Biochemist: The target is a PadR family DNA-binding transcriptional regulator from Bacillota.

Its sequence is: MPKVQESPLTETAFLILLAMYKPNHGYGVMQFVMEKTKGRVVFGPGTLYGAINNLAKKGWIKALPAESGERKKEYIITDLGRLQVEAEMKRLREVYRIGEEILKNKGVEIDEKI

The starting nanobody, numbered sequentially rather than by an antibody scheme, is: EVQLLESGGGEVQPGGSLRLSCAASGFTVSSNIMSWYRQAPGKQREWVSVIYPEGPTLYAESVKGRFTISRDNAKNTLYLQMSSLRAEDTAVYYCAKTVRDAGIKKHYWGQGTLVTVKP

Modelled complex:
């Protein structure tokens, strides 16, 4: 039975998984990430393709059947992939709360609008 | 030395058009990921558009259908054609070269050019 990864997801892996909660292809993933991060994260084509292949090998996303060879290959997150995202959200919440507590005690305010 | 110089900003009426230019030196525009960003007063800088060496272009939803990114390889210049301008498009617009993709977020920035859409 595949297990939830114990180490943190890279930002790249996490964002790609989120982009694939609905059927999506490489161009759509680039658009999603650029929009959501307001351009902070910019994928090069090689980096994106390599990351997609790695996630597919892990079984976290799967390729969807193509009816036409001319359509771009689409992927969708699997149940195992969703478990990775949920675990990473829990980890990020913990890390954020630790940082928030320490920085608040030092008078540092984090802008909550991104 | 990488240098980016934006021009073409100015004041315009709502619904008007402007074309921004970004003259580049020290690298080849057509071989790099090139972007436009903007920053309105009191807001974080946000992505507007990107053009990849292979040719694909992407746009923020707020500008899709109104803005067109392009380049002129002979002039080593990036462009942003803006039409149907709205008050919310008022911002300083920046040309950017991305040195690395998703791993290390480095951009070379120009000085910016101000676009003001009158109320």
């Amino acid at each position: 039975m595949p297990k939830v990864q114990e180490s943190p997801l890279t930002e790249t892996a996490f964002l790609i998984l989120l982009a694939m909660y609905k059927p999506n292809h490489g161009y759509g993933v680039m658009q999603f990430v650029m929009e959501k991060t307001k351009g902070r994260v910019v994928f090069g084509p090689g980096t994106l393709y390599g990351a997609i292949n790695n996630l597919a090998k892990k079984g976290w996303i799967k390729a969807l059947p193509a009816e036409s060879g001319e359509r771009k290959k689409e992927y969708i997150i699997t149940d195992l992939g969703r478990l990775q995202v949920e675990a990473e959200m829990k980890r990020l919440r913990e890390v954020y709360r630790i940082g928030e507590e320490i920085l608040k005690n030092k008078g540092v305010e984090i802008d909550e609008k991104i | 030395e990488v240098q980016l110089l934006e021009s073409g900003g100015g004041e315009v009426q709502p619904g008007g058009s402007l074309r921004l230019s970004c003259a580049a030196s020290g690298f080849t525009v057509s071989s790099n990921i090139m972007s436009w960003y903007r920053q309105a007063p009191g807001k974080q800088r946000e992505w507007v558009s990107v053009i990849y060496p292979e040719g694909p272009t992407l746009y923020a939803e707020s500008v899709k259908g109104r803005f067109t990114i392009s380049r002129d390889n002979a002039k080593n210049t990036l462009y942003l054609q803006m039409s149907s301008l709205r008050a919310e498009d008022t911002a300083v617009y920046y040309c950017a070269k991305t040195v690395r993709d998703a791993g290390i977020k480095k951009h070379y920035w120009g000085q910016g050019t101000l676009v003001t859409v009158k109320p």

Structural biologist: All structures and binding effects here are computed predictions, and none has been tested by experiment.

Biochemist: The first round pairs Y52F with D101E. Binder Y52, in CDR2, touches target M30 and P45 and hydrogen-bonds to the F43 backbone. Binder D101, in CDR3, touches target F43 and G44 and bonds to the G44 backbone. How does the variant compare with the start?

Structural biologist: It is predicted to bind about as well, so the start remains the current lead. F52 loses the hydrogen bond but meets target M30, G44 and P45. E101 has no lasting contact, while binder E54 reaches target P45. Both lost bonds seem dispensable, unless the new packing compensates.

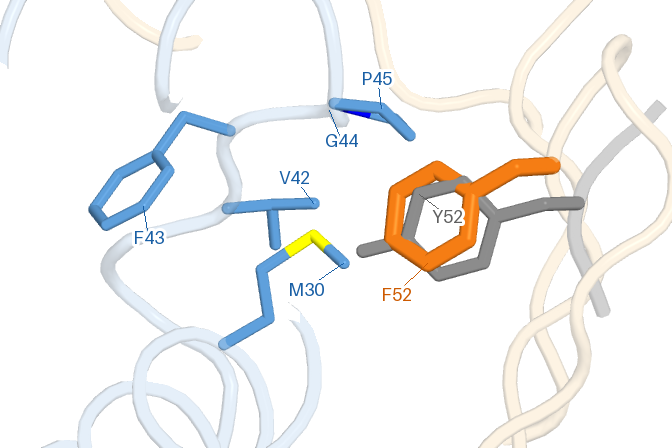
Y52F near target M30 and V42 to P45, with the old side chain gray, the new one orange and target residues blue. Each close-up shows one of several predicted models, with close polar atoms joined by dashes; the discussion ignores those that don't recur across predictions.

Biochemist: Binder K105, in CDR3, rests against target R40. Does K105E improve affinity?

Structural biologist: No, predicted affinity drops. A negative charge near arginine looks attractive, but the variant has no reliable placement on the target, so contacts cannot explain the loss.

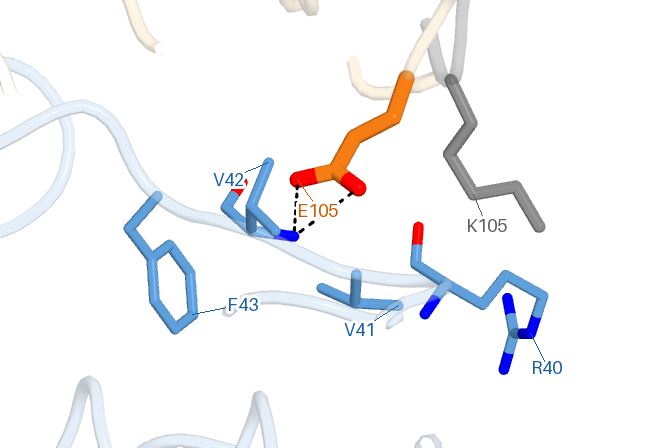
K105E beside target R40, V41, V42 and F43.

Biochemist: Next come D101Q and A102M in CDR3. D101 contacts target F43 and G44, and A102 grazes target T12 and V42. Is binding diminished?

Structural biologist: Yes, in the prediction it is. The binding geometry is uncertain. Longer side chains may crowd the loop, but neither substitution can be blamed alone.

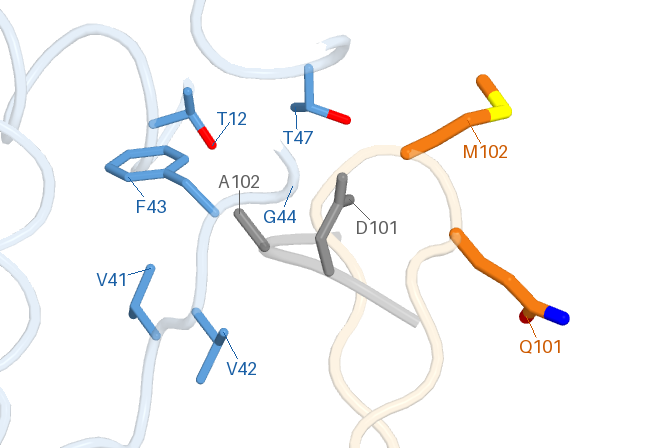
D101Q and A102M, overlaid on the earlier pose, near target T12, V41 to G44 and T47.

Biochemist: Binder R100, also in CDR3, has no persistent target contact. Can I order R100S without worrying about losing binding?

Structural biologist: Yes, binding is expected to improve, and this becomes the current lead. S100 makes no regular contact either, but binder K105 gains a hydrogen bond to the target V42 backbone. The benefit may be indirect, with the smaller residue letting the loop settle.

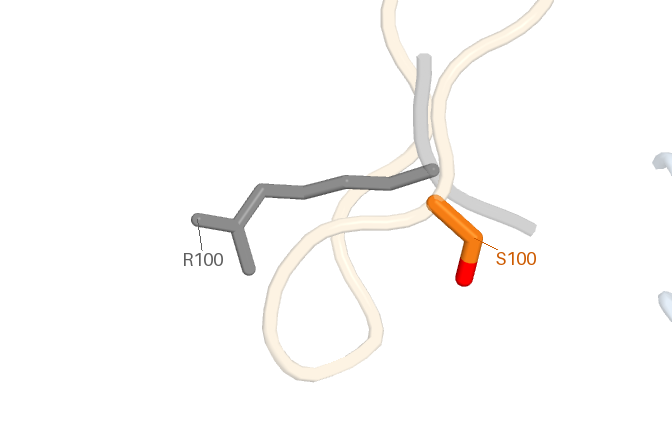
R100S, with no target residue close enough to draw.

Biochemist: Y52R replaces the ring that lies against target M30 and P45 and bonds to F43. How does it bind compared with the current lead?

Structural biologist: Far more weakly, by prediction. No dependable pose emerges. A flexible, charged arginine is probably a poor substitute for a flat ring against nonpolar methionine and proline.

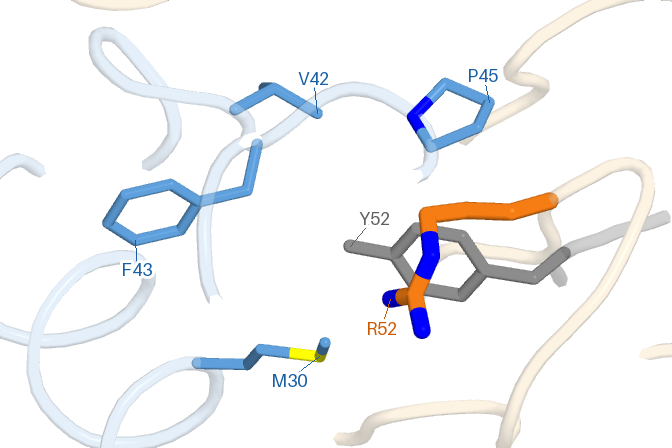
Y52R with target M30, V42, F43 and P45.

Biochemist: Binder I33, in CDR1, only brushes target V42 and G44 in the current lead. Does I33H improve affinity?

Structural biologist: No, computed affinity falls sharply, and the binder's position is unresolved. Even a lightly contacting residue may occupy a space that cannot accept a rigid, polar ring.

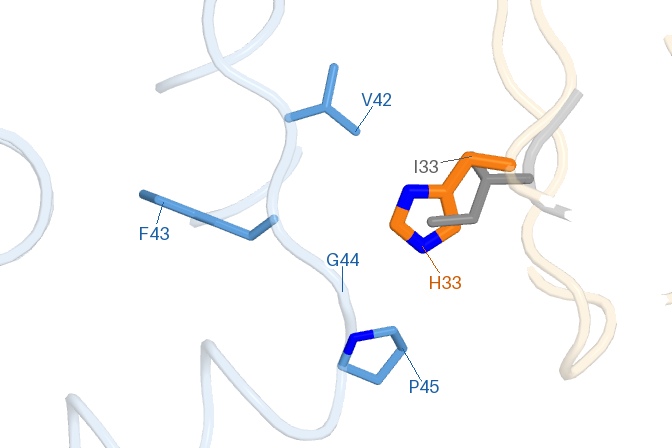
I33H beside target V42, F43, G44 and P45.

Biochemist: Binder L58, in CDR2, sits against target M30. Is binding diminished with L58S?

Structural biologist: Yes, predicted binding is greatly diminished. There is no trustworthy pose to inspect, but serine is short and polar, so it probably cannot cover the methionine as leucine does.

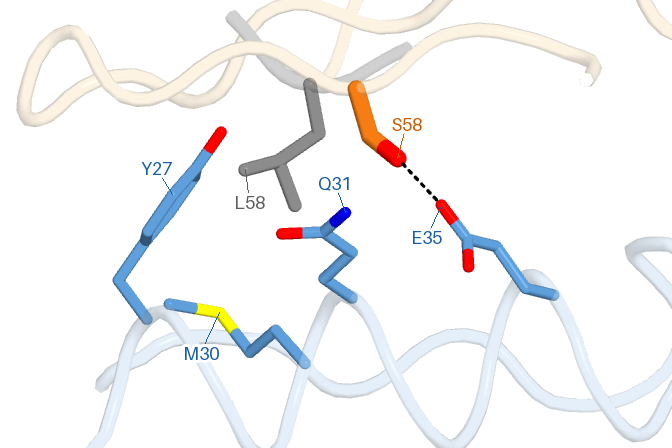
L58S near target Y27, M30, Q31 and E35.

Biochemist: Neighboring binder Y59 hydrogen-bonds through its backbone to target Q31. Can I order Y59K without losing binding?

Structural biologist: Yes, binding is expected to hold about steady, though the current lead stays. K59 keeps the same bond, and because it comes from the main chain, the side chain apparently has some freedom.

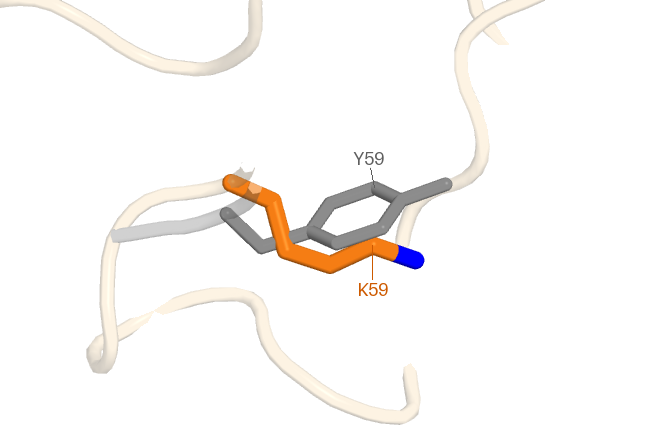
Y59K, with no target residue near enough to show.

Biochemist: Y52D puts an acid in place of the tyrosine contacting target M30, P45 and F43. How does that variant compare?

Structural biologist: It is modeled to bind much more weakly than the current lead, with no convincing docked arrangement. Aspartate offers little nonpolar surface, and stripping water from its charge would probably be costly here.

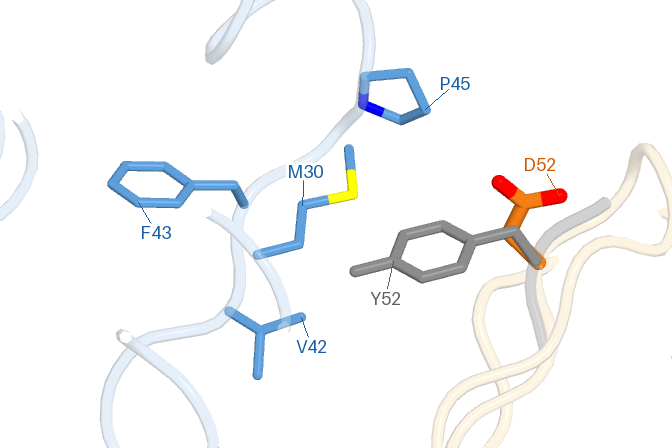
Y52D, overlaid on the earlier pose, with target M30, V42, F43 and P45.

Biochemist: Does L58N, replacing the leucine against target M30, improve affinity?

Structural biologist: No, predicted affinity drops steeply, and the new contacts are uncertain. Asparagine is roughly leucine's shape but polar, which suggests that shape alone does not satisfy this site.

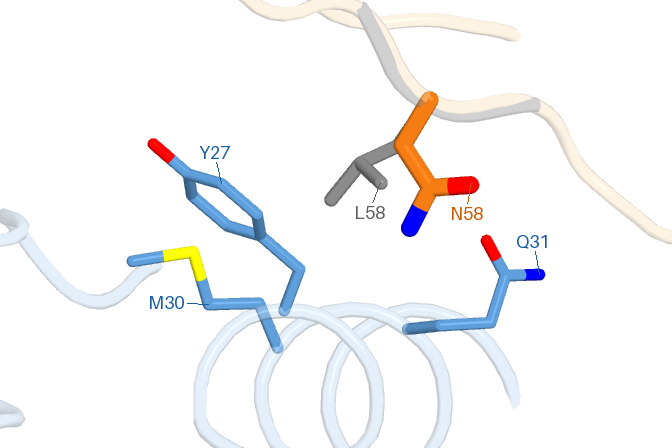
L58N, placed on the earlier pose, near target Y27, M30 and Q31.

Biochemist: Y52N gives a neutral amide where tyrosine meets target M30, P45 and the F43 backbone. Is binding diminished?

Structural biologist: Yes, in the model, though less severely than with arginine or aspartate. N52 only skims target M30 and P45 and lacks the F43 bond. Losing the ring's packing seems costly, and adding charge seems to compound it.

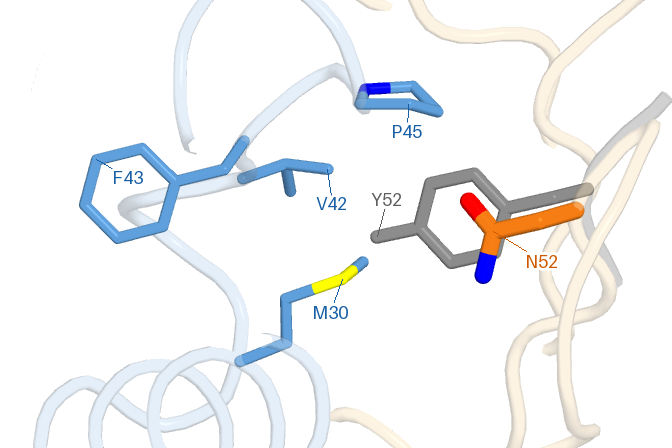
Y52N beside target M30, V42, F43 and P45.

Biochemist: L58Q places a longer amide where leucine touches target M30. Can I order it without risking binding?

Structural biologist: No, a large loss is expected. The complex has no well-defined arrangement. Extra reach does not rescue a polar residue, consistent with a need for hydrophobic contact at the methionine.

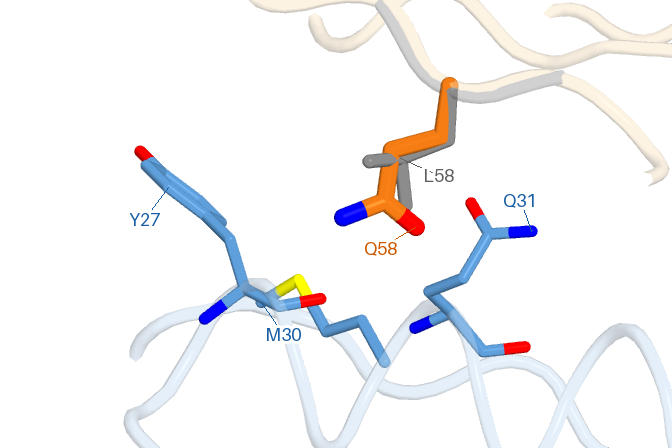
L58Q, superimposed on the earlier pose, with target Y27, M30 and Q31.

Biochemist: Binder K105 now lies against target V42 and bonds to its backbone. How does K105S bind compared with the current lead?

Structural biologist: Much more tightly, by prediction, so it joins R100S in the current lead. S105 keeps the bond, while binder S100 and H107 gain hydrogen bonds to the backbones of target V42 and G39, respectively. A small, neutral side chain may let CDR3 fit closer along this target loop. That apparently outweighs a new approach between like charges, binder E61 and target E35.

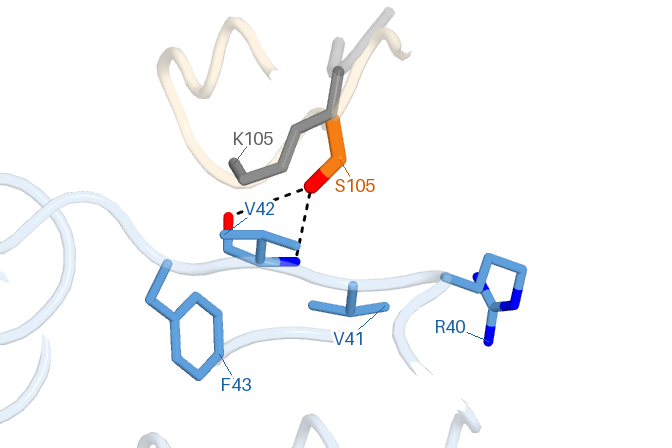
K105S alongside target R40, V41, V42 and F43.

Biochemist: This round combines S105F and H107D in CDR3. S105 bonds to the target backbone at V42, and H107 at G39 and R40. Does affinity improve?

Structural biologist: No, computed affinity drops greatly. F105 touches target V42 without the bond, D107 has no stable contact, and binder I33 loses its packing against V42. Losing the backbone bonds is a plausible cause, but the substitutions' effects cannot be separated.

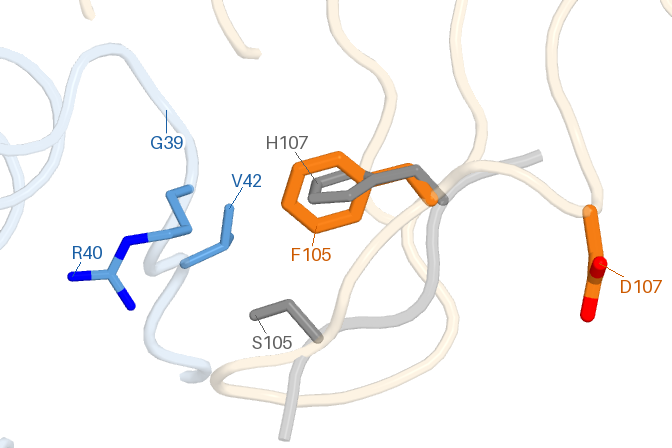
S105F and H107D near target G39, R40 and V42, with the old binder laid onto the new pose.

Biochemist: Binder T98, in CDR3, also touches target V42. Is binding diminished with T98H?

Structural biologist: Yes, predicted binding is diminished. H98 still meets V42, but binder I33 loses its packing there, and binder S100 and H107 lose their bonds to target V42 and R40, respectively. The ring may push its neighbors out of position.

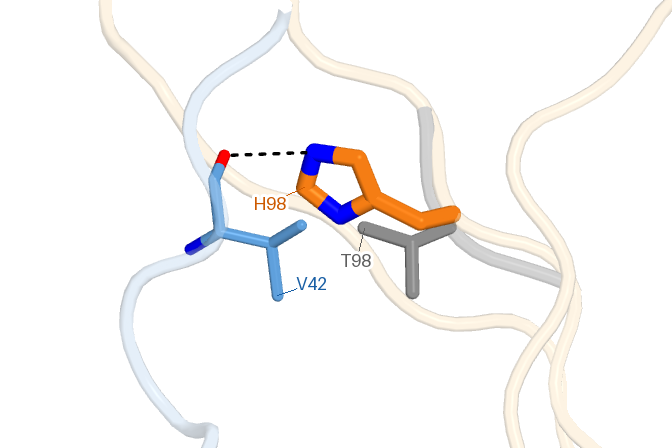
T98H next to target V42.

Biochemist: Y52F now comes with P56V, both in CDR2. Y52 contacts target M30, P45 and F43, and P56 leans on target Y27. Can I order the pair without losing binding?

Structural biologist: Yes, binding is predicted to stay about level, and the current lead is unchanged. F52 retains target M30 and P45 without the F43 bond, and V56 retains Y27. This again suggests that the ring at binder position 52 matters more than its hydroxyl.

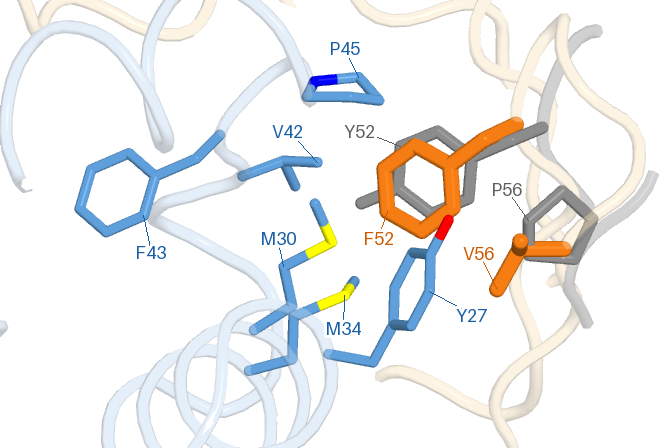
Y52F and P56V with target Y27, M30, M34, V42, F43 and P45.

Biochemist: L58S returns, now with K105S present, again replacing the leucine against target M30. How does it compare with the current lead?

Structural biologist: Its modeled binding is far weaker. S58 hydrogen-bonds to target Q31 instead of covering M30, while binder Y52 picks up target Y27 and loses its F43 bond. The new polar contact apparently cannot replace the hydrophobic one.

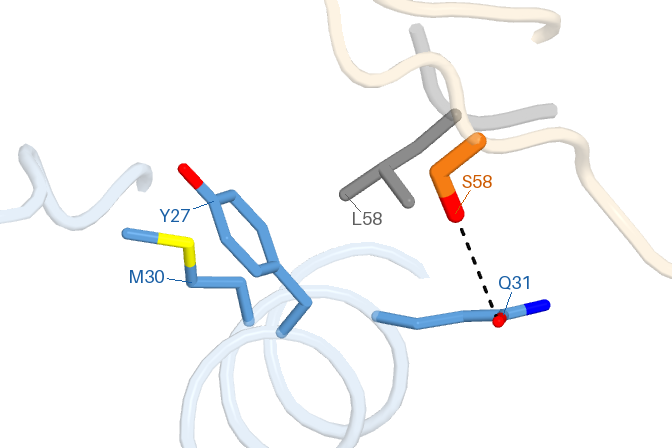
L58S beside target Y27, M30 and Q31.

Biochemist: Next are I33M in CDR1 and G103V in CDR3. I33 rests on target V42, and G103 lightly touches target T12 and T47. Does affinity improve?

Structural biologist: No, predicted affinity drops. M33 contacts target V42 and G44, and V103 has no consistent partner. Binder L58 reaches target Y27 and the binder A102 backbone bonds to target T12, but binder H107 loses its bond to target R40. These mixed changes neither explain the loss clearly nor single out a substitution.

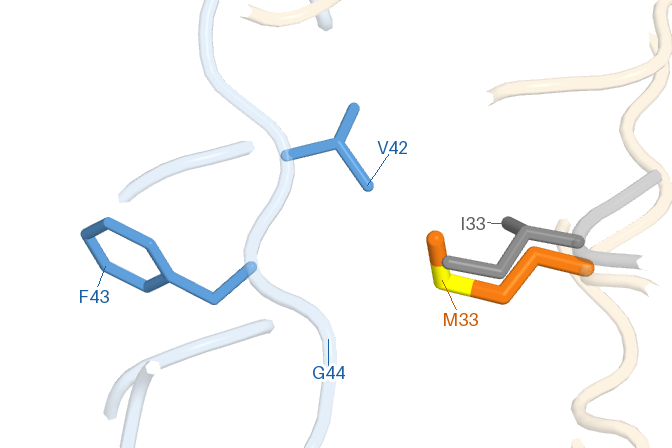
I33M near target V42, F43 and G44.

Biochemist: Consider Y59T with T98I. The Y59 backbone bonds to target Q31, and T98 touches target V42. Is binding diminished?

Structural biologist: No, it is predicted to be enhanced, and both enter the current lead. T59 keeps the Q31 bond, I98 sits against V42, and binder H107 now rests on target R40 instead of bonding to its backbone. Isoleucine branches like threonine but is nonpolar, which may suit valine, though neither substitution is tested alone.

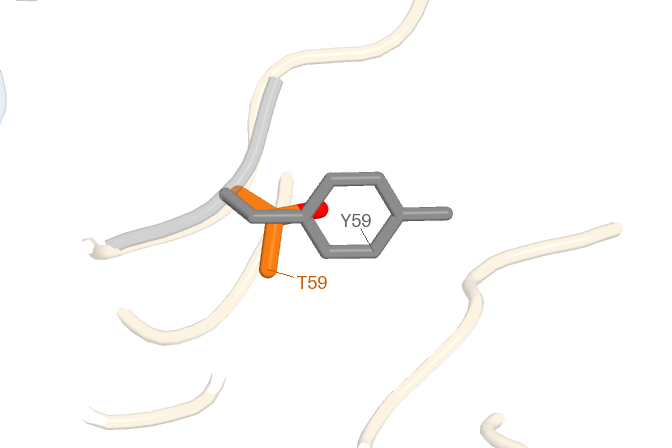
Y59T, with no target residue within drawing range.

Biochemist: Which design comes out best overall?

Structural biologist: The one carrying Y59T, T98I, R100S and K105S. It is predicted to bind far better than the start, with moderate confidence in its modeled interface.

Its sequence is: EVQLLESGGGEVQPGGSLRLSCAASGFTVSSNIMSWYRQAPGKQREWVSVIYPEGPTLTAESVKGRFTISRDNAKNTLYLQMSSLRAEDTAVYYCAKIVSDAGISKHYWGQGTLVTVKP

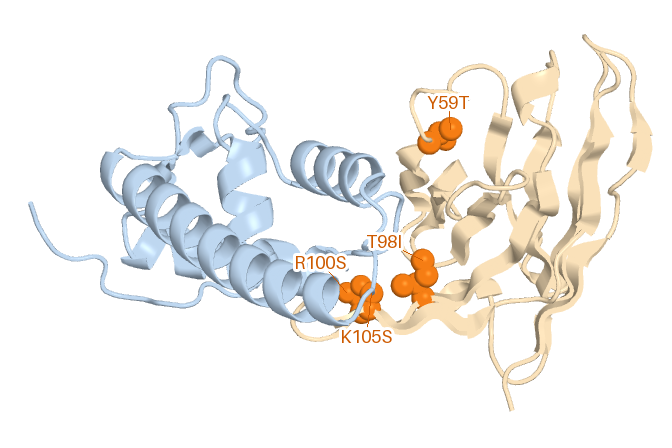
The final complex, with the target pale blue, the binder pale orange and side chains that differ from the start as orange spheres.

Biochemist: What does this target want from a binder?

Structural biologist: The predictions favor nonpolar cover for its helical surface: an aromatic ring at binder position 52 against target M30 and P45, leucine at 58 against M30, and proline or perhaps valine at 56 against Y27. Binder W47 and V50 cover target M34, and binder Y37, E46 and W47 meet the target loop at K38 and G39, although no round varies these residues.

Along the target loop from G39 to V42, they favor hydrogen bonds to the backbone, supplied by serines at binder positions 100 and 105 and histidine at 107. Compact, branched residues at binder 33 and 98 appear to suit the target V42 side chain. Binder 59 bonds through its own backbone and tolerates varied side chains.

The predictions argue against charged or small polar residues at binder 52, polar residues at 58, histidine at 33 or 98, and glutamate at 105. They also disfavor D101Q with A102M, I33M with G103V, and S105F with H107D, though only as pairs.